The target is hydroxymyristoyl-ACP dehydratase from unclassified Acidithiobacillales.

Target sequence: MTPHTSTFRIPVTHPALPGHFPGRPVVPGAITLSEVVAAWRTYAGSSRQVLGFANVKFLSPLLPEETARIAFIDRGTEVVGFEIAVDARRVATGALRCEHG

Starting nanobody, numbered sequentially along the chain: QVQLVESGGGLVQPGGSLRLSCAASGFTSRYYVMGWYRQAPGKQRELVARFINDDSTIYADSVKGRFTISGDNAKNTVYLQMNSLKPEDTAVYYCNADDIANTDEDDEYDYWGQGTQVTVSS

Predicted complex (target, then binder):
């Protein structure tokens, strides 16, 4: 099993952040999961396409401009674990369901 | 089924060092995230350090530079080297293992040890 990590940052100007209420906008979970899929595709290539998600838990909000890290736990199977964190703060955990190659 | 056994706690003077170990058994998979949490009297359990993989470790700000987490994949073991200990580090330290790649809804995903006391006092 080969470890892999990636980082991303959602700019405050991101089109999916239209919420302009008195608080700061938070990054929608769907955007966060899109970043997980994109990072996985860069790492794994075409032979293990993502079919869906499982066991996704959002543990804290992700704010714009934060640098988030995605760490993958790859079993070599159709199931790949992931965790997203900003420094010590856990943002989300879950699994990707993938095609076998 | 999954069991976590902590060791290495004890009484130490400020500025001293301790090394905690946590050995996992009963895992049917090698796809788990291990780490250390601590709970001081009257406080909530807080993350200390988390070993996600060889390229990704997480530390609480209060322990950065003093504590080092590492793992040994061959032994299903995680270690916490604690240097420059302070009275504020006094707590019960709990080993944790998350099987975040488990998709079986009838299964447990989150495992905890019984805890090991660390006391930093003159």
């Amino acid at each position: 099993m080969t470890p892999h990590t990636s980082t991303f940052r959602i700019p405050v100007t991101h089109p999916a952040l239209p919420g302009h209420f008195p608080g700061r906008p938070v990054v929608p979970g769907a955007i966060t999961l899109s970043e997980v899929v994109a990072a996985w595709r860069t790492y794994a290539g075409s032979s293990r396409q993502v079919l869906g998600f499982a066991n996704v838990k959002f543990l804290s909000p992700l704010l714009p401009e934060e640098t988030a890290r995605i760490a993958f736990i790859d079993r070599g199977t159709e199931v790949v674990g992931f965790e997203i964190a900003v420094d010590a703060r856990r943002v989300a955990t879950g699994a990707l369901r993938c095609e076998h190659g | 089924q999954v069991q976590l056994v902590e060791s290495g706690g004890g009484l130490v003077q400020p500025g001293g060092s301790l090394r905690l170990s946590c050995a996992a058994s009963g895992f049917t998979s090698r796809y788990y995230v291990m780490g250390w949490y601590r709970q001081a009297p009257g406080k909530q359990r807080e993350l200390v350090a988390r070993f996600i993989n060889d390229d990704s470790t997480i530390y609480a700000d209060s322990v950065k530079g003093r504590f080092t987490i590492s793992g040994d994949n061959a032994k299903n073991t995680v270690y916490l080297q604690m240097n420059s200990l302070k009275p504020e580090d006094t707590a019960v330290y709990y080993c944790n293992a998350d099987d975040i790649a488990n998709t079986d809804e009838d299964d447990e995903y989150d495992y905890w040890g019984q805890g090991t006391q660390v006391t930093v006092s003159s």

The structures and binding effects here are computed predictions, and experiments might show something different.

Problem: The binder receives alanine in place of Ser56, leucine in place of Tyr59, glutamate in place of Asp98 and methionine in place of Thr103. On the target, Ser56 hydrogen-bonds to Arg69, Tyr59 grazes Ala88, Asp98 forms a salt bridge with Arg90, and Thr103 rests against Ala54 and Val79. Is this variant predicted to improve on the reference, the best design so far?

Solution: Yes, and it becomes the reference. Ala56 gives up the hydrogen bond, Leu59 still grazes Ala88, and Glu98 keeps the bridge. Met103 additionally reaches target Arg97, while binder Asn53 leaves target Pro3. Methionine's longer nonpolar chain may help, but the credit cannot be divided.

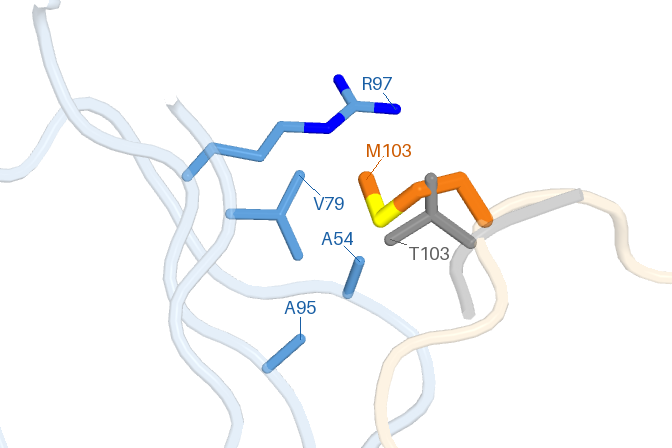
Methionine in place of Thr103 near Ala54, Val79 and Arg97, with the old side chain gray, the new orange and target residues blue. In every panel, a dashed line is a polar contact in that particular model; the text follows the consensus of the predictions, so the two can differ.

Problem: Try arginine in place of Tyr31, threonine in place of Ile52, phenylalanine in place of Ile58 and valine in place of Ile100. Tyr31, in CDR1, lies against target Ile73, Asp74 and Arg75 and hydrogen-bonds to Thr77 and the Val79 backbone. The isoleucines cover target residues including Ala71, Ala88 and Phe82, respectively. Is this expected to enhance or reduce affinity?

Solution: It is expected to reduce it greatly, and no reliable pose emerges. Shrinking two nonpolar side chains and bringing a positive charge near Arg75 could both contribute.

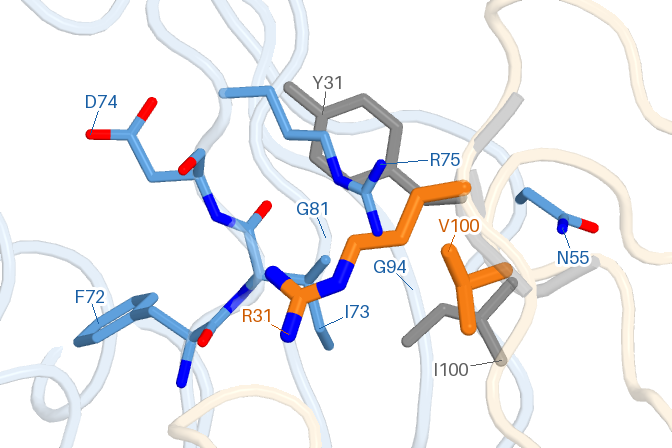
Binder Val100 and Arg31 overlaid on the earlier pose, near target Ile73, Arg75 and Gly81.

Problem: Consider glycine in place of Arg30, a CDR1 residue with no lasting target contact. Does the modelled binder become less sticky?

Solution: No, it is predicted to be much stickier, and becomes the reference. The Gly30 backbone hydrogen-bonds to target Arg75, although binder Met103 loses Arg97. Having no side chain probably lets the loop approach Arg75 more comfortably.

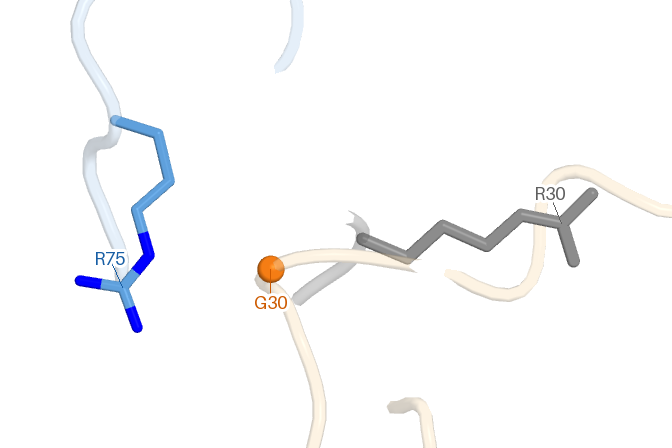
Glycine in place of Arg30, beside target Arg75.

Problem: Take histidine in place of Asn53, tyrosine in place of Ile58, alanine in place of Ile100 and serine in place of Asn102. On the target, Asn53 bonds to the Phe72 backbone, Ile58 meets Ala88, Ile100 covers Ile73, Gly81, Phe82 and Thr93, and Asn102's backbone bonds to Asn55. Would you expect a looser hold?

Solution: Yes, the predicted hold is far looser, with no dependable pose. Alanine may leave the Ile100 patch underfilled, though any of the four could be responsible.

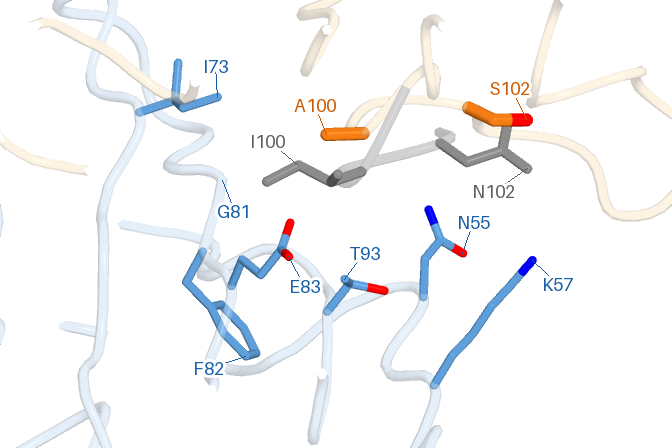
Binder Ala100 and Ser102 overlaid on the earlier pose, near target Asn55, Ile73 and Phe82.

Problem: CDR3 receives glycine in place of Asn102, proline in place of Glu105, and glutamate in place of both Asp107 and Asp110. Only Asn102 has a steady contact, from its backbone to target Asn55. Is an improvement predicted?

Solution: Yes, and this variant becomes the reference. Gly102 keeps that bond, the other three remain uninvolved, and binder Ile100 loses target Gly81. The contacts do not explain the gain; a better-suited loop shape is one possibility.

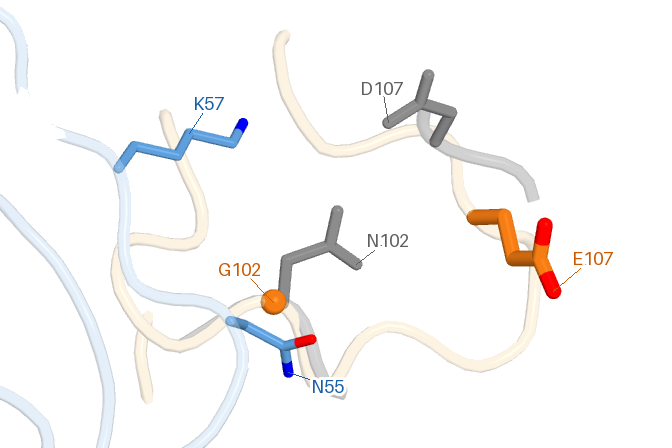
Binder Gly102 and Glu107, with target Asn55 and Lys57.

Problem: Try phenylalanine in place of Tyr31, serine in place of Arg50, phenylalanine in place of Asn53 and methionine in place of Ile58. On the target, Tyr31 bonds to Thr77 and Val79, Arg50 pairs with Glu83, Asn53 bonds to Phe72, and Ile58 meets Ala88. Should predicted affinity rise or fall?

Solution: It falls steeply, and the model finds no convincing pose. Removing a hydroxyl, a charge and an amide together probably strips away too many polar anchors.

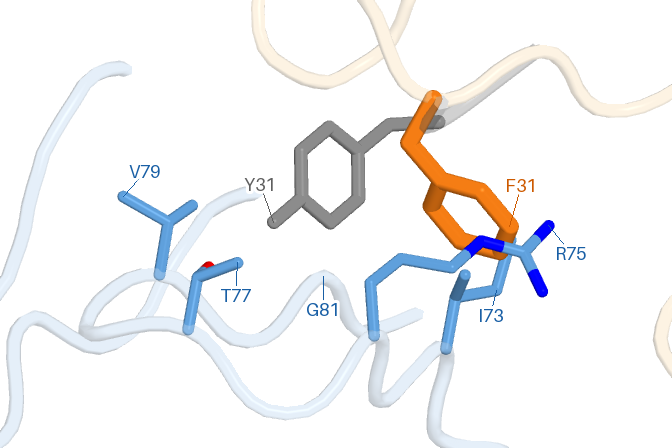
Binder Phe31 overlaid on the earlier pose, near target Ile73, Arg75, Thr77 and Val79.

Problem: Consider lysine in place of Gly30, serine in place of Ala56, tyrosine in place of Ile58 and methionine in place of Glu98. On the target, Gly30 bonds to Arg75, Ala56 brushes Thr5 and Ala71, Ile58 meets Ala88, and Glu98 pairs with Arg90. Is the binder predicted to become less sticky?

Solution: Yes, much less, and its placement is uncertain. Methionine cannot form the salt bridge, and lysine may undo glycine's benefit, but neither is tested alone.

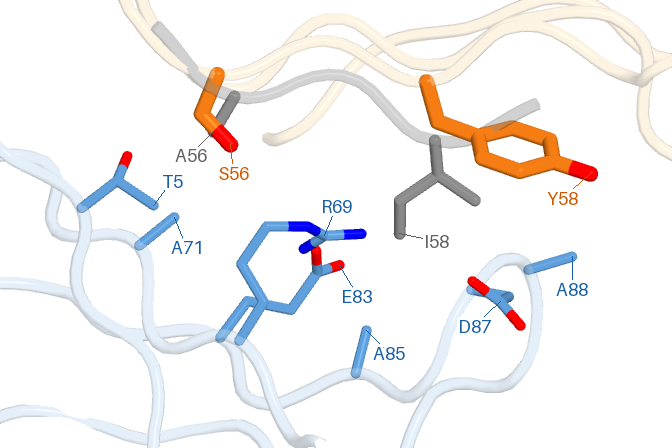
Binder Tyr58 and Ser56, with target Thr5, Ala71 and Ala88.

Problem: Take methionine in place of Ile52, glutamate in place of Asp55, phenylalanine in place of Leu59 and isoleucine in place of Glu98. Ile52 sits against target Ala71 and Glu83, Asp55 skims Pro3 to Thr5, Leu59 grazes Ala88, and Glu98 pairs with Arg90. Would you expect the hold to loosen?

Solution: Yes, severely in the model, which settles on no pose. Leaving Arg90 without its acidic partner is a plausible contributor.

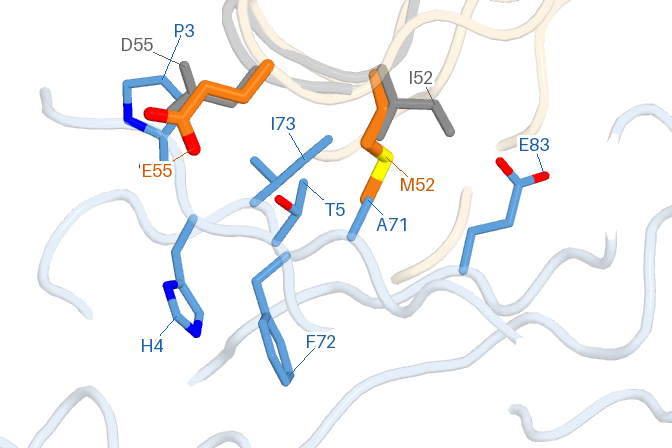
Binder Met52 and Glu55, with target His4, Ala71 and Glu83.

Problem: The binder receives glycine in place of Asp55, tryptophan in place of Ile58, phenylalanine in place of Leu59 and proline in place of Gly102. Asp55 skims the target's N-terminus, Ile58 and Leu59 face Ala88, and Gly102 bonds to target Asn55. Is this predicted to beat the reference?

Solution: No, it is a large step backward, without a credible pose. Proline restricts the backbone and cannot donate a hydrogen bond, while the aromatic rings may crowd Ala88.

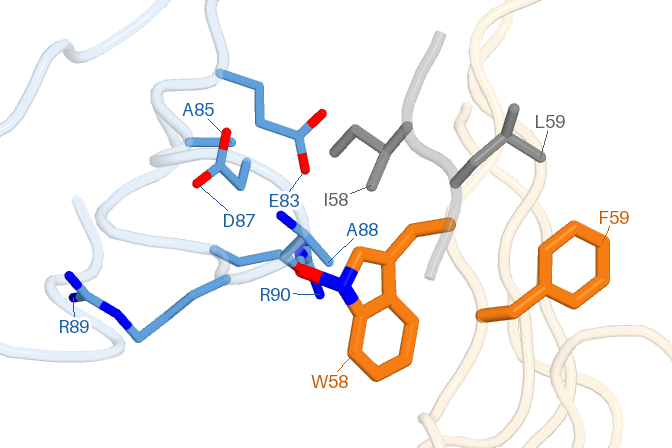
Binder Trp58 and Phe59, with target Ala85, Ala88 and Arg90.

Problem: Restore arginine in place of Gly30, serine in place of Ala56, asparagine in place of Gly102 and threonine in place of Met103. The outgoing residues meet target Arg75, Thr5 and Ala71, Asn55, and Val79, respectively. Is this expected to enhance or reduce affinity?

Solution: A large reduction is expected. Arg30 and Asn102 only brush their partners, and Thr103 trades Val79 for target Ala54. Binder Ile100 gains Gly81 but loses its backbone bond to Gly94, and binder Ala101 releases Asn55. The lost backbone bonds probably matter.

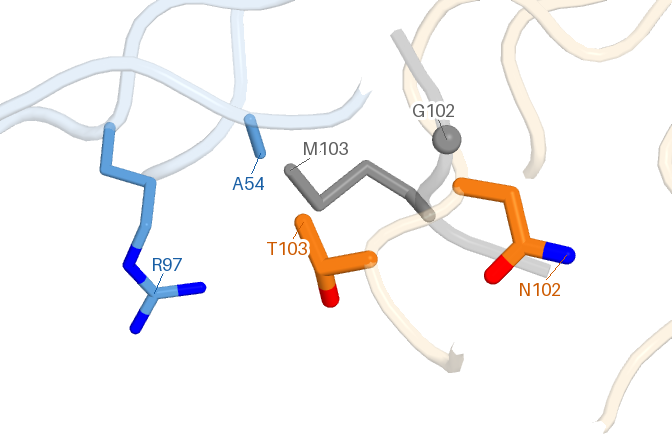
Binder Thr103 and Asn102 near target Ala54 and Arg97, with the old binder overlaid on the new pose.

Problem: Try lysine in place of Tyr31, methionine in place of both Glu98 and Ala101, and leucine in place of Gly102. Tyr31 covers target Ile73, Arg75 and Val79, Glu98 pairs with Arg90, and the other two bond through their backbones to Asn55. Does predicted stickiness drop?

Solution: Yes, sharply, and no trustworthy pose remains. The ring and the salt bridge are gone, and the added bulk may keep CDR3 from Asn55.

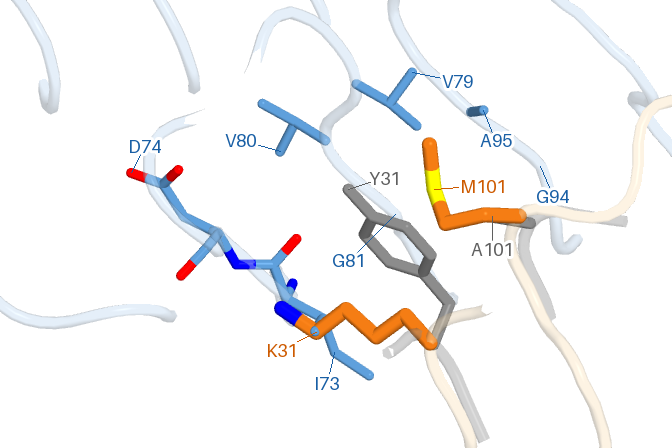
Binder Lys31 and Met101 overlaid on the earlier pose, near target Ile73, Val79 and Gly94.

Problem: Consider serine in place of Tyr31, tryptophan in place of Asp55, valine in place of Leu59 and methionine in place of Ile100. Tyr31 and Ile100 share target Ile73, and Ile100 also meets Phe82, Thr93 and Gly94. Asp55 and Leu59 make only glancing contacts. Would you expect a looser hold?

Solution: Yes, far looser in the prediction. Ser31 keeps only its bond to the Val79 backbone, and Met100 keeps Thr93 and bonds to target Asn55, which binder Ala101 and Gly102 release. Trp55 settles against target Pro3 and His4, and binder Val33 and Asn73 reach target Ile73 and Arg75. These additions apparently cannot replace the central packing.

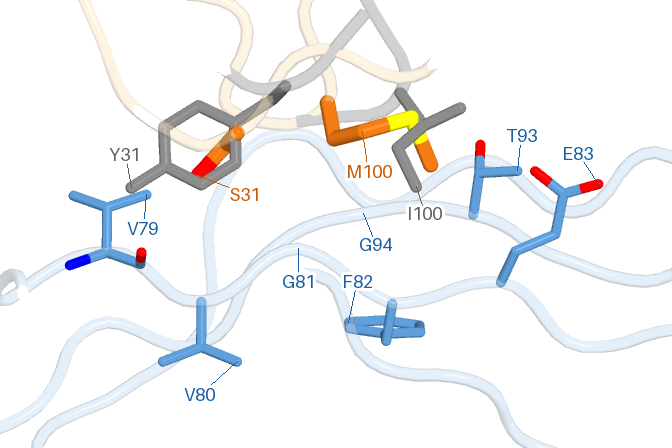
Binder Met100 and Ser31, with target Val79, Phe82 and Thr93.

Problem: The only substitution is serine in place of Ala56, a CDR2 residue that lightly touches target Thr5 and Ala71. Is an improvement predicted?

Solution: No, it is a large step backward. Ser56 brushes the same residues plus Arg69, so the contacts do not explain the loss. Perhaps its hydroxyl sheds water without finding a good partner. This substitution may also have contributed to both earlier losses that included it.

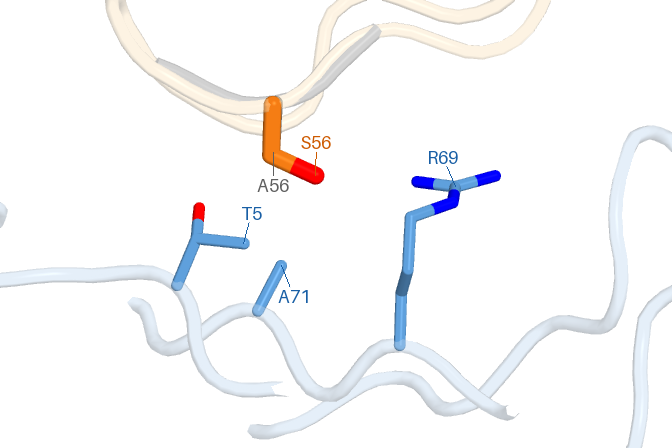
Serine in place of Ala56, near target Thr5, Arg69 and Ala71.

Problem: Take lysine in place of Arg50, histidine in place of Asp55, leucine in place of Glu98 and proline in place of Gly102. On the target, Arg50 pairs with Glu83, Asp55 skims the N-terminus, Glu98 pairs with Arg90, and Gly102 bonds to Asn55. Should predicted affinity rise or fall?

Solution: It falls greatly, with no well-defined pose. Lysine preserves the charge, but cannot be judged alongside a lost acid and a stiffened backbone.

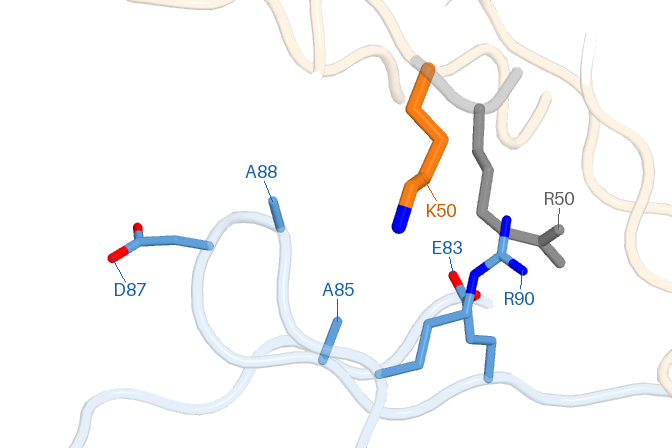
Lysine in place of Arg50, near target Glu83 and Arg90.

Problem: Try aspartate in place of Gly30, tyrosine in place of Ile52, phenylalanine in place of Ile100 and isoleucine in place of Ala101. Gly30 and Ala101 bond through their backbones to target Arg75 and Asn55, while the isoleucines cover Ala71 and Glu83, and Ile73, Phe82 and Thr93. Is the binder predicted to become less sticky?

Solution: Yes, far less, and the model cannot place it reliably. Every substitution adds bulk, which may prevent a close approach to the target's strands.

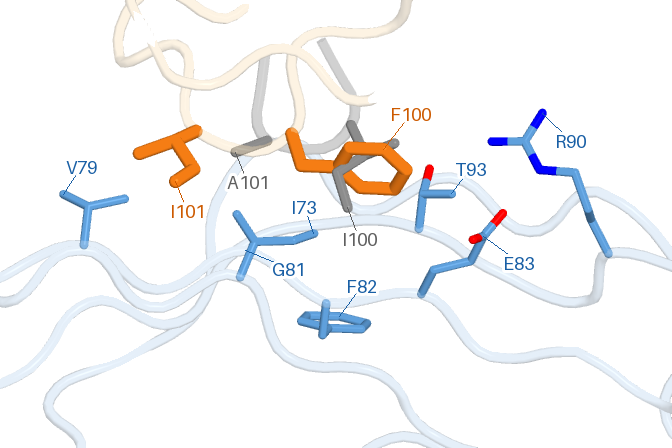
Binder Phe100 and Ile101, with target Ile73, Phe82 and Thr93.

Problem: Consider glutamate in place of Arg50. This CDR2 arginine forms a salt bridge with target Glu83 but also lies against the like-charged Arg90. Would you expect the hold to loosen?

Solution: Yes, the predicted hold loosens greatly. Glu50 finds no lasting partner, the binder shifts, and its Gly30 loses target Arg75. Pairing with Glu83 apparently matters more than relieving repulsion from Arg90.

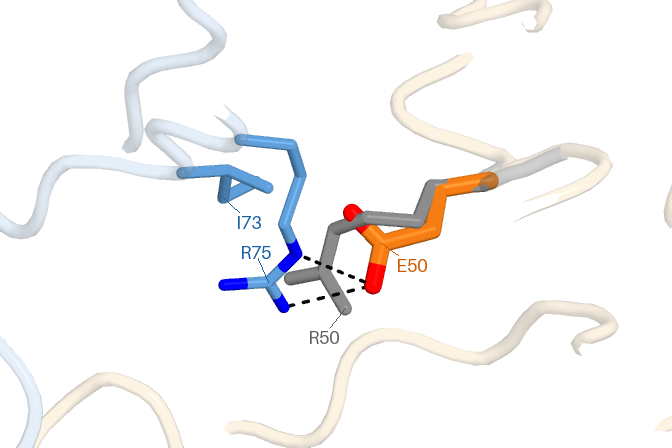
Glutamate in place of Arg50, with target Ile73 and Arg75 and the old binder overlaid on the new pose.

Problem: The binder receives histidine in place of Ile52, isoleucine in place of Asn53, tyrosine in place of Ile58 and glutamine in place of Ile100. Asn53 bonds to the target's Phe72 backbone, and the isoleucines cover Ala71, Ala88 and the patch around Phe82. Is this predicted to beat the reference?

Solution: No, it is far worse, with no secure pose. Polar groups replace nonpolar packing while Asn53's amide disappears, probably a mismatch in both directions.

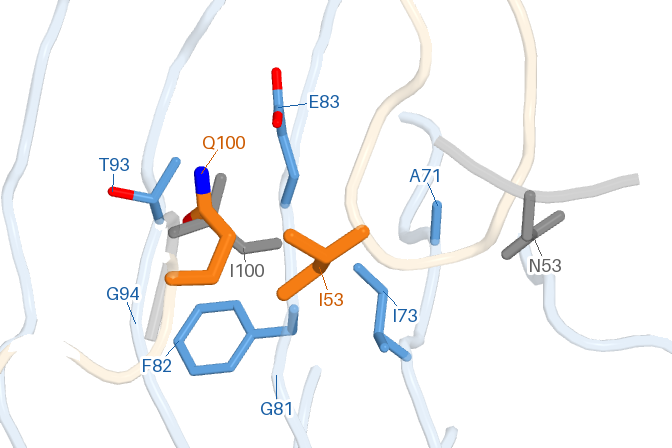
Binder Ile53 and Gln100 overlaid on the earlier pose, near target Ala71, Ile73 and Phe82.

Problem: Take glutamate in place of Asp54, tyrosine in place of Leu59, asparagine in place of Gly102 and threonine in place of Met103. Asp54 has no steady partner, Leu59 grazes target Ala88, Gly102 bonds to Asn55, and Met103 rests on Val79. Is this expected to enhance or reduce affinity?

Solution: It is expected to reduce it. Glu54 and Tyr59 behave like their predecessors, while Asn102 and Thr103 merely brush target Asn55. Binder Arg50, Ile100 and Tyr109 gain packing with target Glu83, Gly81 and Lys57, seemingly too little to offset the lost hydrogen bond and Val79 contact.

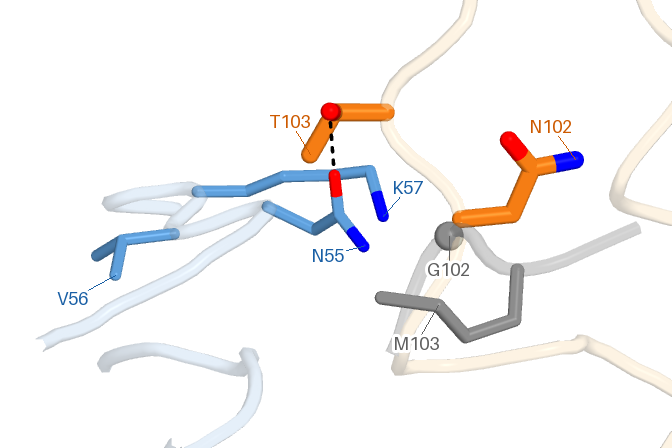
Binder Thr103 and Asn102 near target Asn55 and Lys57, with the old binder overlaid on the new pose.

The best design is the fifth variant, which carries forward the substitutions of the first and third. It is predicted to bind far better than the start, with moderate confidence in its interface.

Final sequence: QVQLVESGGGLVQPGGSLRLSCAASGFTSGYYVMGWYRQAPGKQRELVARFINDDATILADSVKGRFTISGDNAKNTVYLQMNSLKPEDTAVYYCNAEDIAGMDPDEEYEYWGQGTQVTVSS

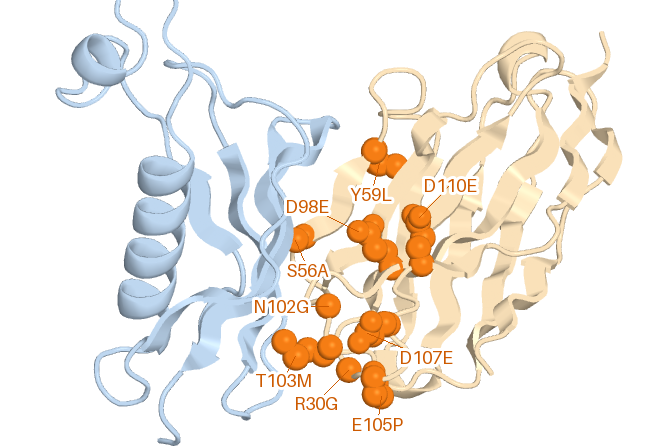
The final complex, with the target pale blue, the binder pale orange and side chains that differ from the start as orange spheres.

The predictions favor a binder that lies close along the target's strands. Tyr31 supplies a ring for target Ile73, Arg75 and Val79, with hydrogen bonds to Thr77 and the Val79 backbone. Nonpolar binder side chains cover the rest: Ile100 at Ile73, Phe82 and Thr93, Ile52 at Ala71, Ile58 at Ala88 and Met103 at Val79. Binder Arg50 and Glu98 complement target Glu83 and Arg90, and binder Asn53 bonds to the Phe72 backbone. Small residues are favored where the binder's backbone does the bonding, with Gly30 at Arg75, and Ala101 and Gly102 at Asn55.

Single substitutions give the clearest predicted preferences: glycine over arginine at binder position 30, arginine over glutamate at 50, and alanine over serine at 56. More tentatively, because these changes come only in groups, the predictions disfavor replacing Tyr31 or Ile100, removing the acid at 98, placing aromatic rings at 52 or 58, and adding bulk or proline at 102.